# Substitutions in a helical minibinder against a cyanobacterial nuclease

Target, a nuclease from Cyanobacteriota (possibly one domain of it): MTESIATQLKQASKGLLFLSESDAPFEVISWQTQEQLTPTKLLELTEHPPDAPVELRTVDEFFAIATQEEDWHDEDERETVKRFQNLVSVLKQNLSQLQVYRVGSTDIDAYIVGVTPSGNWMGLSTQLVET

Starting binder, 68 residues: SEQAIRDFREKFRERLPRLQARLEEYRREQAGRLSEEEIDAYIERVKRYFAALVREDYRQLQAALAAQ

The target site combines nonpolar side chains, Leu19 and Trp72 in loops and Ile65 in a helix, with acidic ones, including Glu21, Asp23, Glu70, Asp74 and Glu77. Two binder helices face it.

Every structure and binding effect here is computed rather than measured. Each step alters the parent, the best design so far, and residues belong to the binder unless marked as the target's.

## Step 1: p.Tyr49Ile

Problem: Where does p.Tyr49Ile stand relative to the parent?

Solution: Behind it in predicted binding, so Tyr49 stays. From helix 2, the tyrosine rests against target Leu19, Ile65 and Ala66. The variant cannot be placed reliably; perhaps a shorter, branched side chain cannot span that patch.

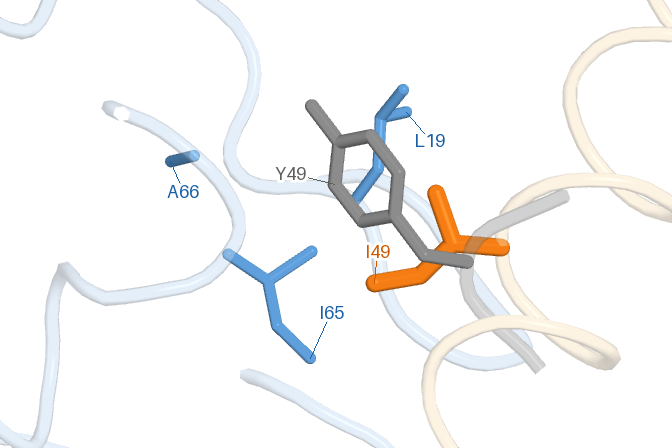
Close-up of p.Tyr49Ile, with the old side chain gray, the new one orange, and target Leu19, Ile65 and Ala66 blue. In every panel, a dashed line is a polar contact in that particular model; the text counts only contacts that most of the models share.

## Step 2: p.Glu56Arg + p.Asp57Ser

Problem: The claim is that p.Glu56Arg + p.Asp57Ser beats the parent. Agree or disagree?

Solution: Agree; predicted binding is far better, and this becomes the parent. On helix 2, Glu56 and Asp57 sit near like charges, target Asp23 and Glu77 respectively. Arg56 instead forms a salt bridge with target Asp23, lies against target Leu19 and hydrogen-bonds to the target's Leu17 backbone. Ser57 makes no lasting contact. Trading repulsion for attraction probably helps, though neither substitution is tested alone.

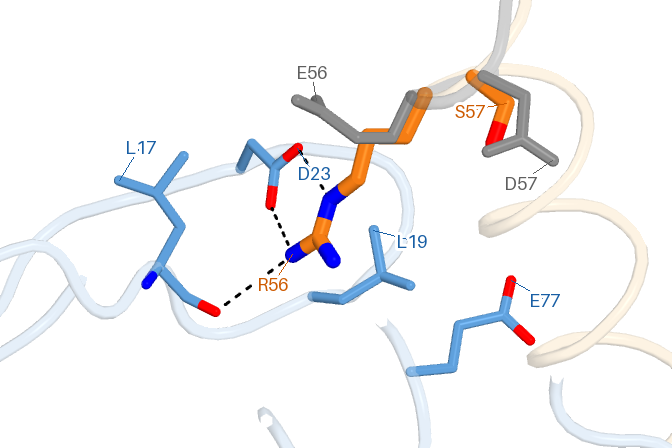
Close-up of p.Glu56Arg + p.Asp57Ser with target Leu17, Leu19, Asp23 and Glu77.

## Step 3: p.Phe50Val + p.Arg56Pro

Problem: Should p.Phe50Val + p.Arg56Pro go into affinity maturation?

Solution: No; the pair is predicted to undermine binding severely. No dependable pose emerges. Valine may be too small to replace Phe50, on helix 2, against target Trp72, while proline removes Arg56's charge and tends to break helices.

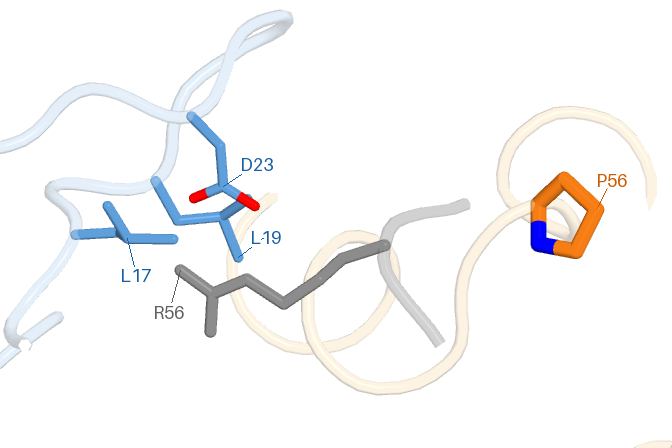
The p.Arg56Pro substitution laid onto the parent's pose, with target Leu17, Leu19 and Asp23.

## Step 4: p.Arg18Met + p.Arg45His

Problem: Would p.Arg18Met + p.Arg45His disrupt binding?

Solution: Yes, modelled binding weakens, and the parent stands. Met18 on helix 1 keeps arginine's contact with target Trp72 and adds target Asp71. His45 on helix 2 still meets target Ile65. These contacts do not explain the decline.

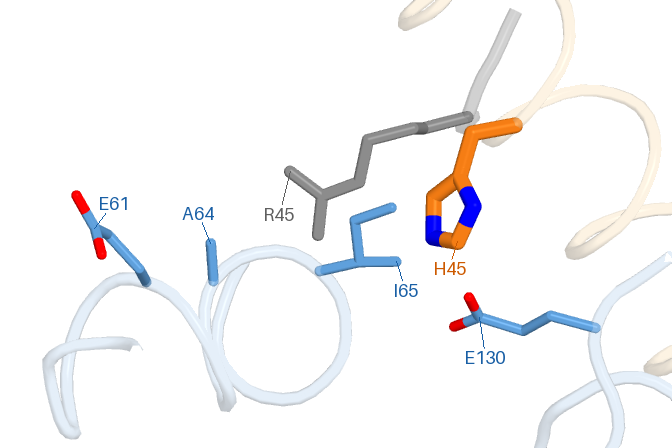
Close-up of p.Arg45His with target Glu61, Ala64, Ile65 and Glu130.

## Step 5: p.Arg22Tyr + p.Leu53Lys

Problem: How does p.Arg22Tyr + p.Leu53Lys compare with the parent?

Solution: It falls far behind in predicted binding and is dropped. In the parent, Arg22 on helix 1 pairs with target Glu70 and touches target Trp72, while Leu53 on helix 2 nestles among target Leu19, Trp72 and Glu77. The variant's placement is uncertain, but losing a salt bridge or partly burying a charge could each be costly.

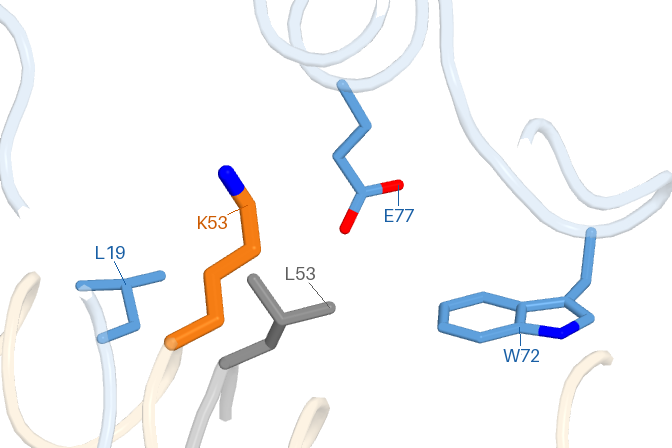
Close-up of p.Leu53Lys with target Leu19, Trp72 and Glu77.

## Step 6: p.Arg45Tyr + p.Val46Leu + p.Arg56Gln

Problem: The claim is that p.Arg45Tyr + p.Val46Leu + p.Arg56Gln improves on the parent. Agree or disagree?

Solution: Disagree; computed binding is far worse, and none is kept. Positions 45 and 46 on helix 2 still touch target Ile65, but Gln56 only grazes target Leu17, Leu19 and Asp23. Losing Arg56's salt bridge and hydrogen bond plausibly contributes.

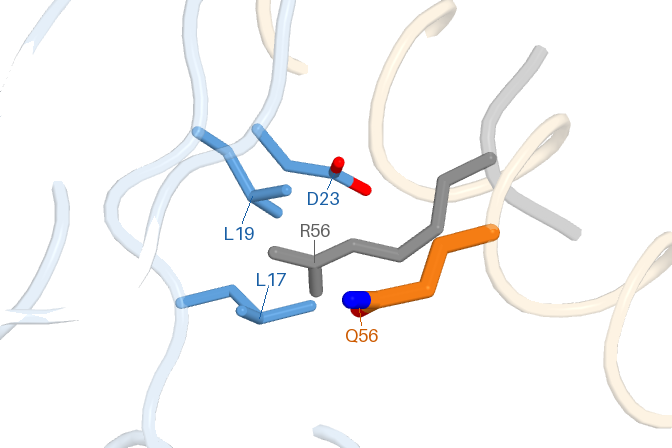
Close-up of p.Arg56Gln with target Leu17, Leu19 and Asp23.

## Step 7: p.Leu19Met

Problem: Should the binder's p.Leu19Met be carried forward?

Solution: Yes; it boosts predicted binding and joins the parent. Both side chains reach target Trp72 from helix 1. Elsewhere, Tyr42 gains contact with target Ile65, and Leu53 loses target Trp72. Flexible, sulfur-containing methionine may fit the aromatic ring better.

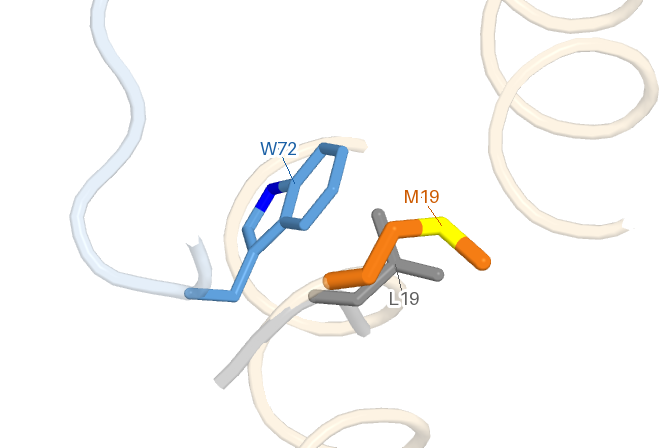
Close-up of p.Leu19Met with target Trp72.

## Step 8: p.Leu16Phe + p.Arg18Leu + p.Val54Arg

Problem: Would p.Leu16Phe + p.Arg18Leu + p.Val54Arg disrupt binding?

Solution: No, modelled binding improves, and all three enter the parent. Leu18 stays against target Trp72 but gives up arginine's hydrogen bond to the target's Asp71 backbone. Positions 16 (helix 1) and 54 (helix 2) have no stable target contact before or after. Arg15 and Leu53 now press on target Trp72, and Tyr49 hydrogen-bonds to target His73, although Arg22 loses its salt bridge. A snugger fit around this loop may explain the gain, which cannot be assigned to one substitution.

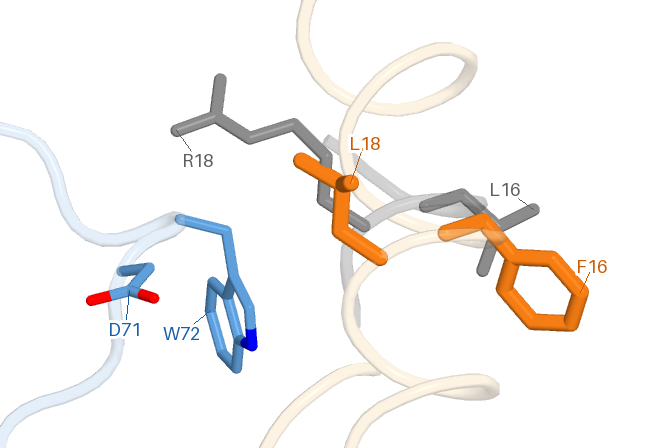
Close-up of p.Leu16Phe + p.Arg18Leu with target Asp71 and Trp72.

## Step 9: p.Met19Leu + p.Leu53Gln

Problem: Where does p.Met19Leu + p.Leu53Gln stand against the parent?

Solution: Behind it in computed binding, so neither stays. Position 19 still meets target Trp72, but Gln53 keeps only target Leu19, losing target Trp72 and Glu77. A polar amide probably suits this patch poorly, and undoing step 7 may add to the cost.

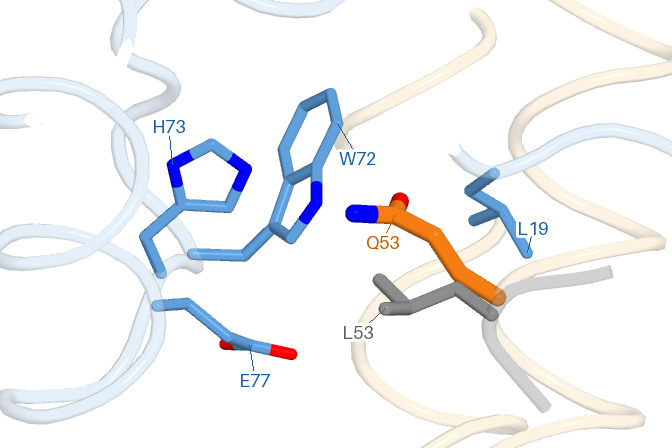
Close-up of p.Leu53Gln with target Leu19, Trp72, His73 and Glu77.

## Step 10: p.Tyr42Gln + p.Ala52Gly

Problem: The claim is that p.Tyr42Gln + p.Ala52Gly outdoes the parent. Agree or disagree?

Solution: Disagree; it is predicted to bind far worse and is discarded. On helix 2, Tyr42 leans on target Ile65 and Ala52 on target Leu19, whereas their replacements hardly reach them. Both remove nonpolar surface, and glycine may also loosen the helix.

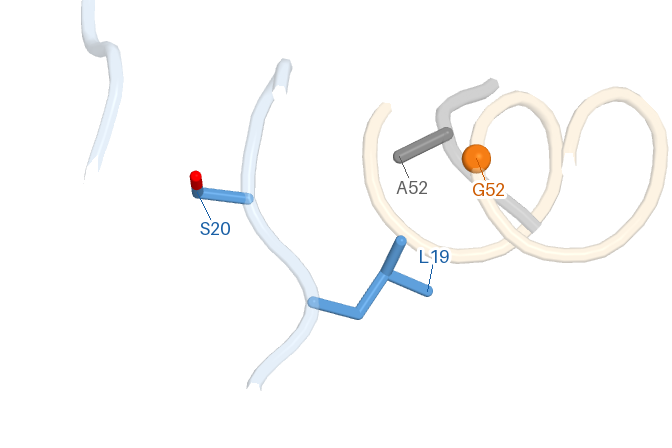
Close-up of p.Ala52Gly with target Leu19 and Ser20.

## Step 11: p.Leu18Arg + p.Met19Leu + p.Arg56Tyr

Problem: Should p.Leu18Arg + p.Met19Leu + p.Arg56Tyr go into affinity maturation?

Solution: No; predicted binding drops sharply. Positions 18 and 19 still touch target Trp72, and Arg18 adds a salt bridge and backbone hydrogen bond with target Asp71. Tyr56 covers target Leu17, Leu19 and Asp23 without arginine's polar bonds, while Tyr49 loses target Trp72 and His73. The losses apparently outweigh the gains, with no single cause isolated.

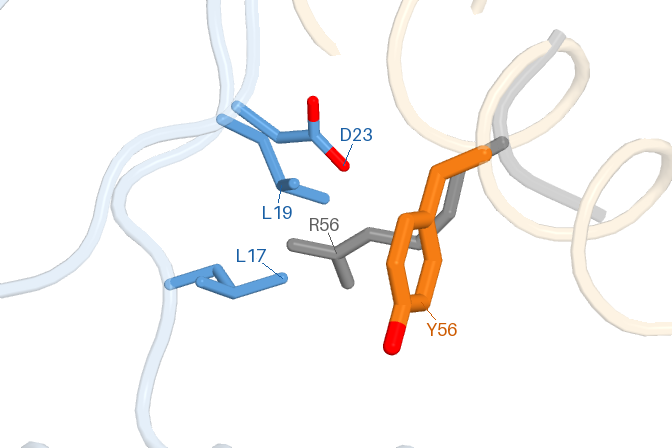
Close-up of p.Arg56Tyr with target Leu17, Leu19 and Asp23.

## Step 12: p.Arg15His + p.Phe50Val + p.Leu53His

Problem: Would p.Arg15His + p.Phe50Val + p.Leu53His disrupt binding?

Solution: Yes, severely in the prediction, so the parent remains. All three original residues touch target Trp72, and Arg15 on helix 1 also forms salt bridges with target Asp74 and Glu77. The variant yields no trustworthy complex, possibly because the cradle around that tryptophan is dismantled.

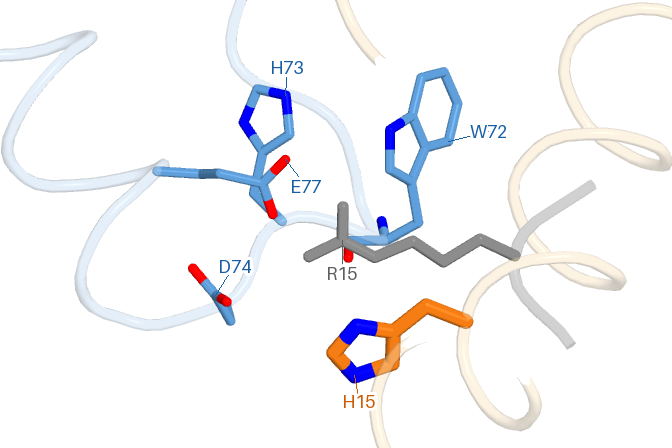
Close-up of p.Arg15His with target Trp72, His73, Asp74 and Glu77.

## Step 13: p.Arg22Val

Problem: Where does p.Arg22Val stand relative to the parent?

Solution: Far behind in modelled binding, so Arg22 stays. Arginine here only brushes target Glu70, and valine only brushes target Glu70 and Trp72. Tyr49 loses its hydrogen bond to target His73, but the contacts hardly account for so large a drop.

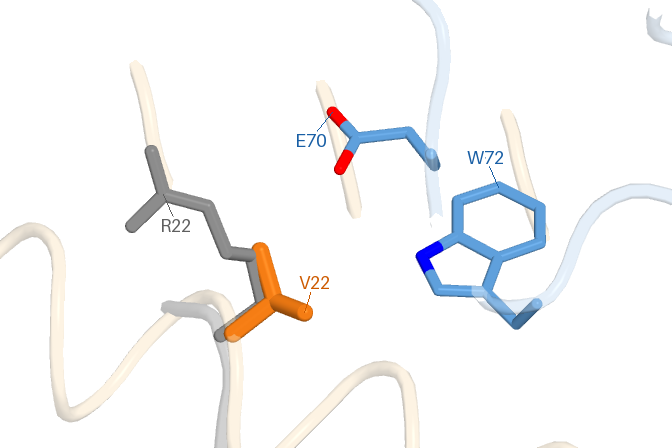
Close-up of p.Arg22Val with target Glu70 and Trp72.

## Step 14: p.Arg45His + p.Ala52Ile + p.Arg56Phe

Problem: The claim is that p.Arg45His + p.Ala52Ile + p.Arg56Phe beats the parent. Agree or disagree?

Solution: Disagree; expected binding is far worse, and the set is dropped. With no reliable pose, the reasons are guesses. Histidine may miss Arg45's hydrogen bond to the target's Glu61 backbone, isoleucine may crowd target Leu19, and phenylalanine cannot form a salt bridge with target Asp23.

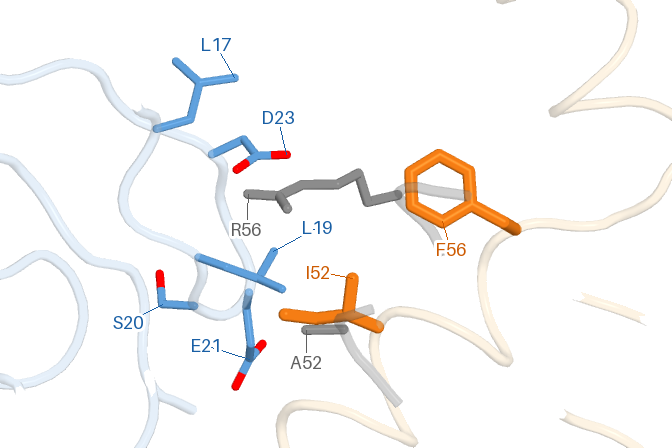
The p.Ala52Ile + p.Arg56Phe substitutions laid onto the parent's pose, with target Leu17, Leu19, Ser20, Glu21 and Asp23.

## Step 15: p.Leu18Arg + p.Gln30Asn + p.Arg56Tyr

Problem: Should p.Leu18Arg + p.Gln30Asn + p.Arg56Tyr be carried forward?

Solution: It is optional; predicted binding is about equal, and the parent is retained. Arg18 adds a hydrogen bond to the target's Asp71 backbone, Tyr56 again trades polar bonds for packing, and position 30 on helix 1 stays clear of the target. Step 11 shares two of these substitutions but lacks Met19, which suggests that the methionine matters.

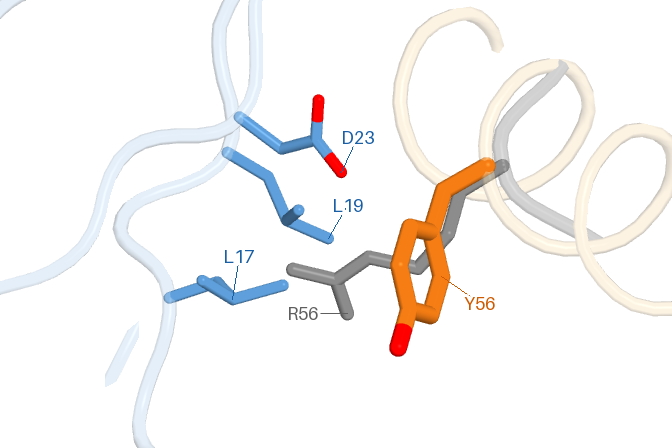
Close-up of p.Arg56Tyr with target Leu17, Leu19 and Asp23.

## Step 16: p.Arg56Leu

Problem: Would p.Arg56Leu disrupt binding?

Solution: Yes, computed binding weakens, so Arg56 stays. Leucine touches target Leu17 and Leu19 but forfeits the backbone hydrogen bond and the salt bridge to target Asp23. Reaching that aspartate may matter, as tyrosine also does so in step 15.

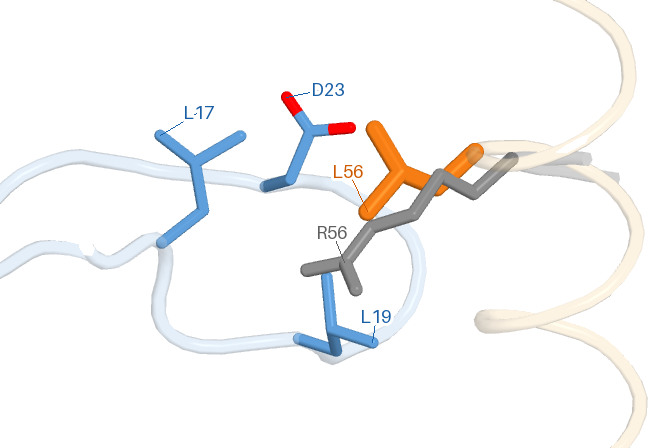
Close-up of p.Arg56Leu with target Leu17, Leu19 and Asp23.

## Step 17: p.Arg45Gln + p.Phe50Glu + p.Arg55Tyr

Problem: How does p.Arg45Gln + p.Phe50Glu + p.Arg55Tyr compare with the parent?

Solution: It trails far behind in predicted binding and is not kept. Gln45 retains target Ile65 but loses the bond to target Glu61. Glu50 replaces aromatic packing against target Trp72 with a hydrogen bond, and Tyr55 on helix 2 loses a faint contact with target Glu21. All three make the binder more negative, which probably suits this acidic site poorly.

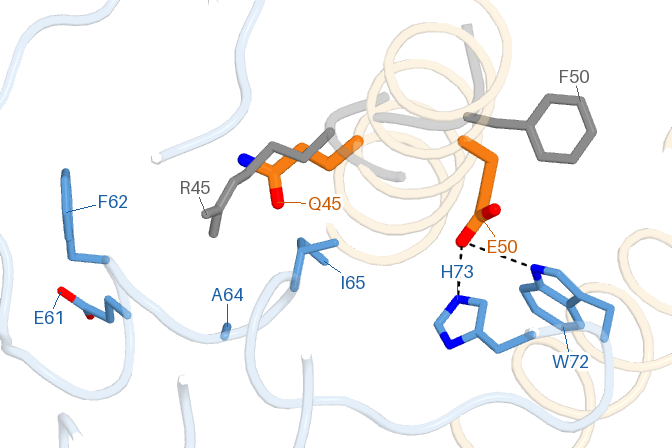
Close-up of p.Arg45Gln + p.Phe50Glu with target residues including Glu61, Ile65, Trp72 and His73.

## The resulting design

The best design overall comes from step 8: SEQAIRDFREKFRERFPLMQARLEEYRREQAGRLSEEEIDAYIERVKRYFAALRRRSYRQLQAALAAQ

It carries p.Leu16Phe + p.Arg18Leu + p.Leu19Met + p.Val54Arg + p.Glu56Arg + p.Asp57Ser and is predicted to bind far better than the start, with a confidently modelled interface.

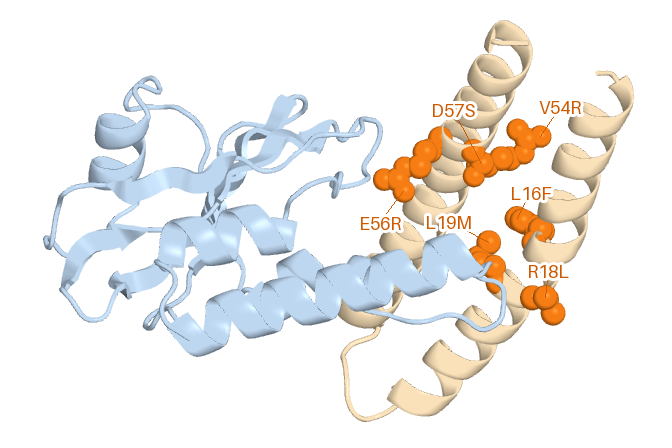
The whole complex, with the target pale blue, the binder pale orange and side chains that differ from the start as orange spheres.

## What this target wants

The predictions favor nonpolar cover for target Trp72, supplied by Leu18, Met19, Tyr49, Phe50 and Leu53. Tyr49 also spans target Leu19 and Ile65, flanked by Ala52 and Tyr42. Single substitutions support methionine over leucine at 19 and tyrosine over isoleucine at 49.

Around this core they favor positive side chains: Lys11 and Arg15 toward target Asp74, Arg45 toward the target's Glu61 backbone, Arg48 toward target Glu21, and Arg56 and Arg59 toward target Asp23. Arginine beats leucine at 56, though tyrosine is tolerated in one combination. It also beats valine at 22, despite little contact.

The predictions argue against acids at 50, 56 and 57, polar residues at 53, a smaller residue at 50, and proline or glycine in helix 2. These warnings come from combined substitutions, so each remains an inference.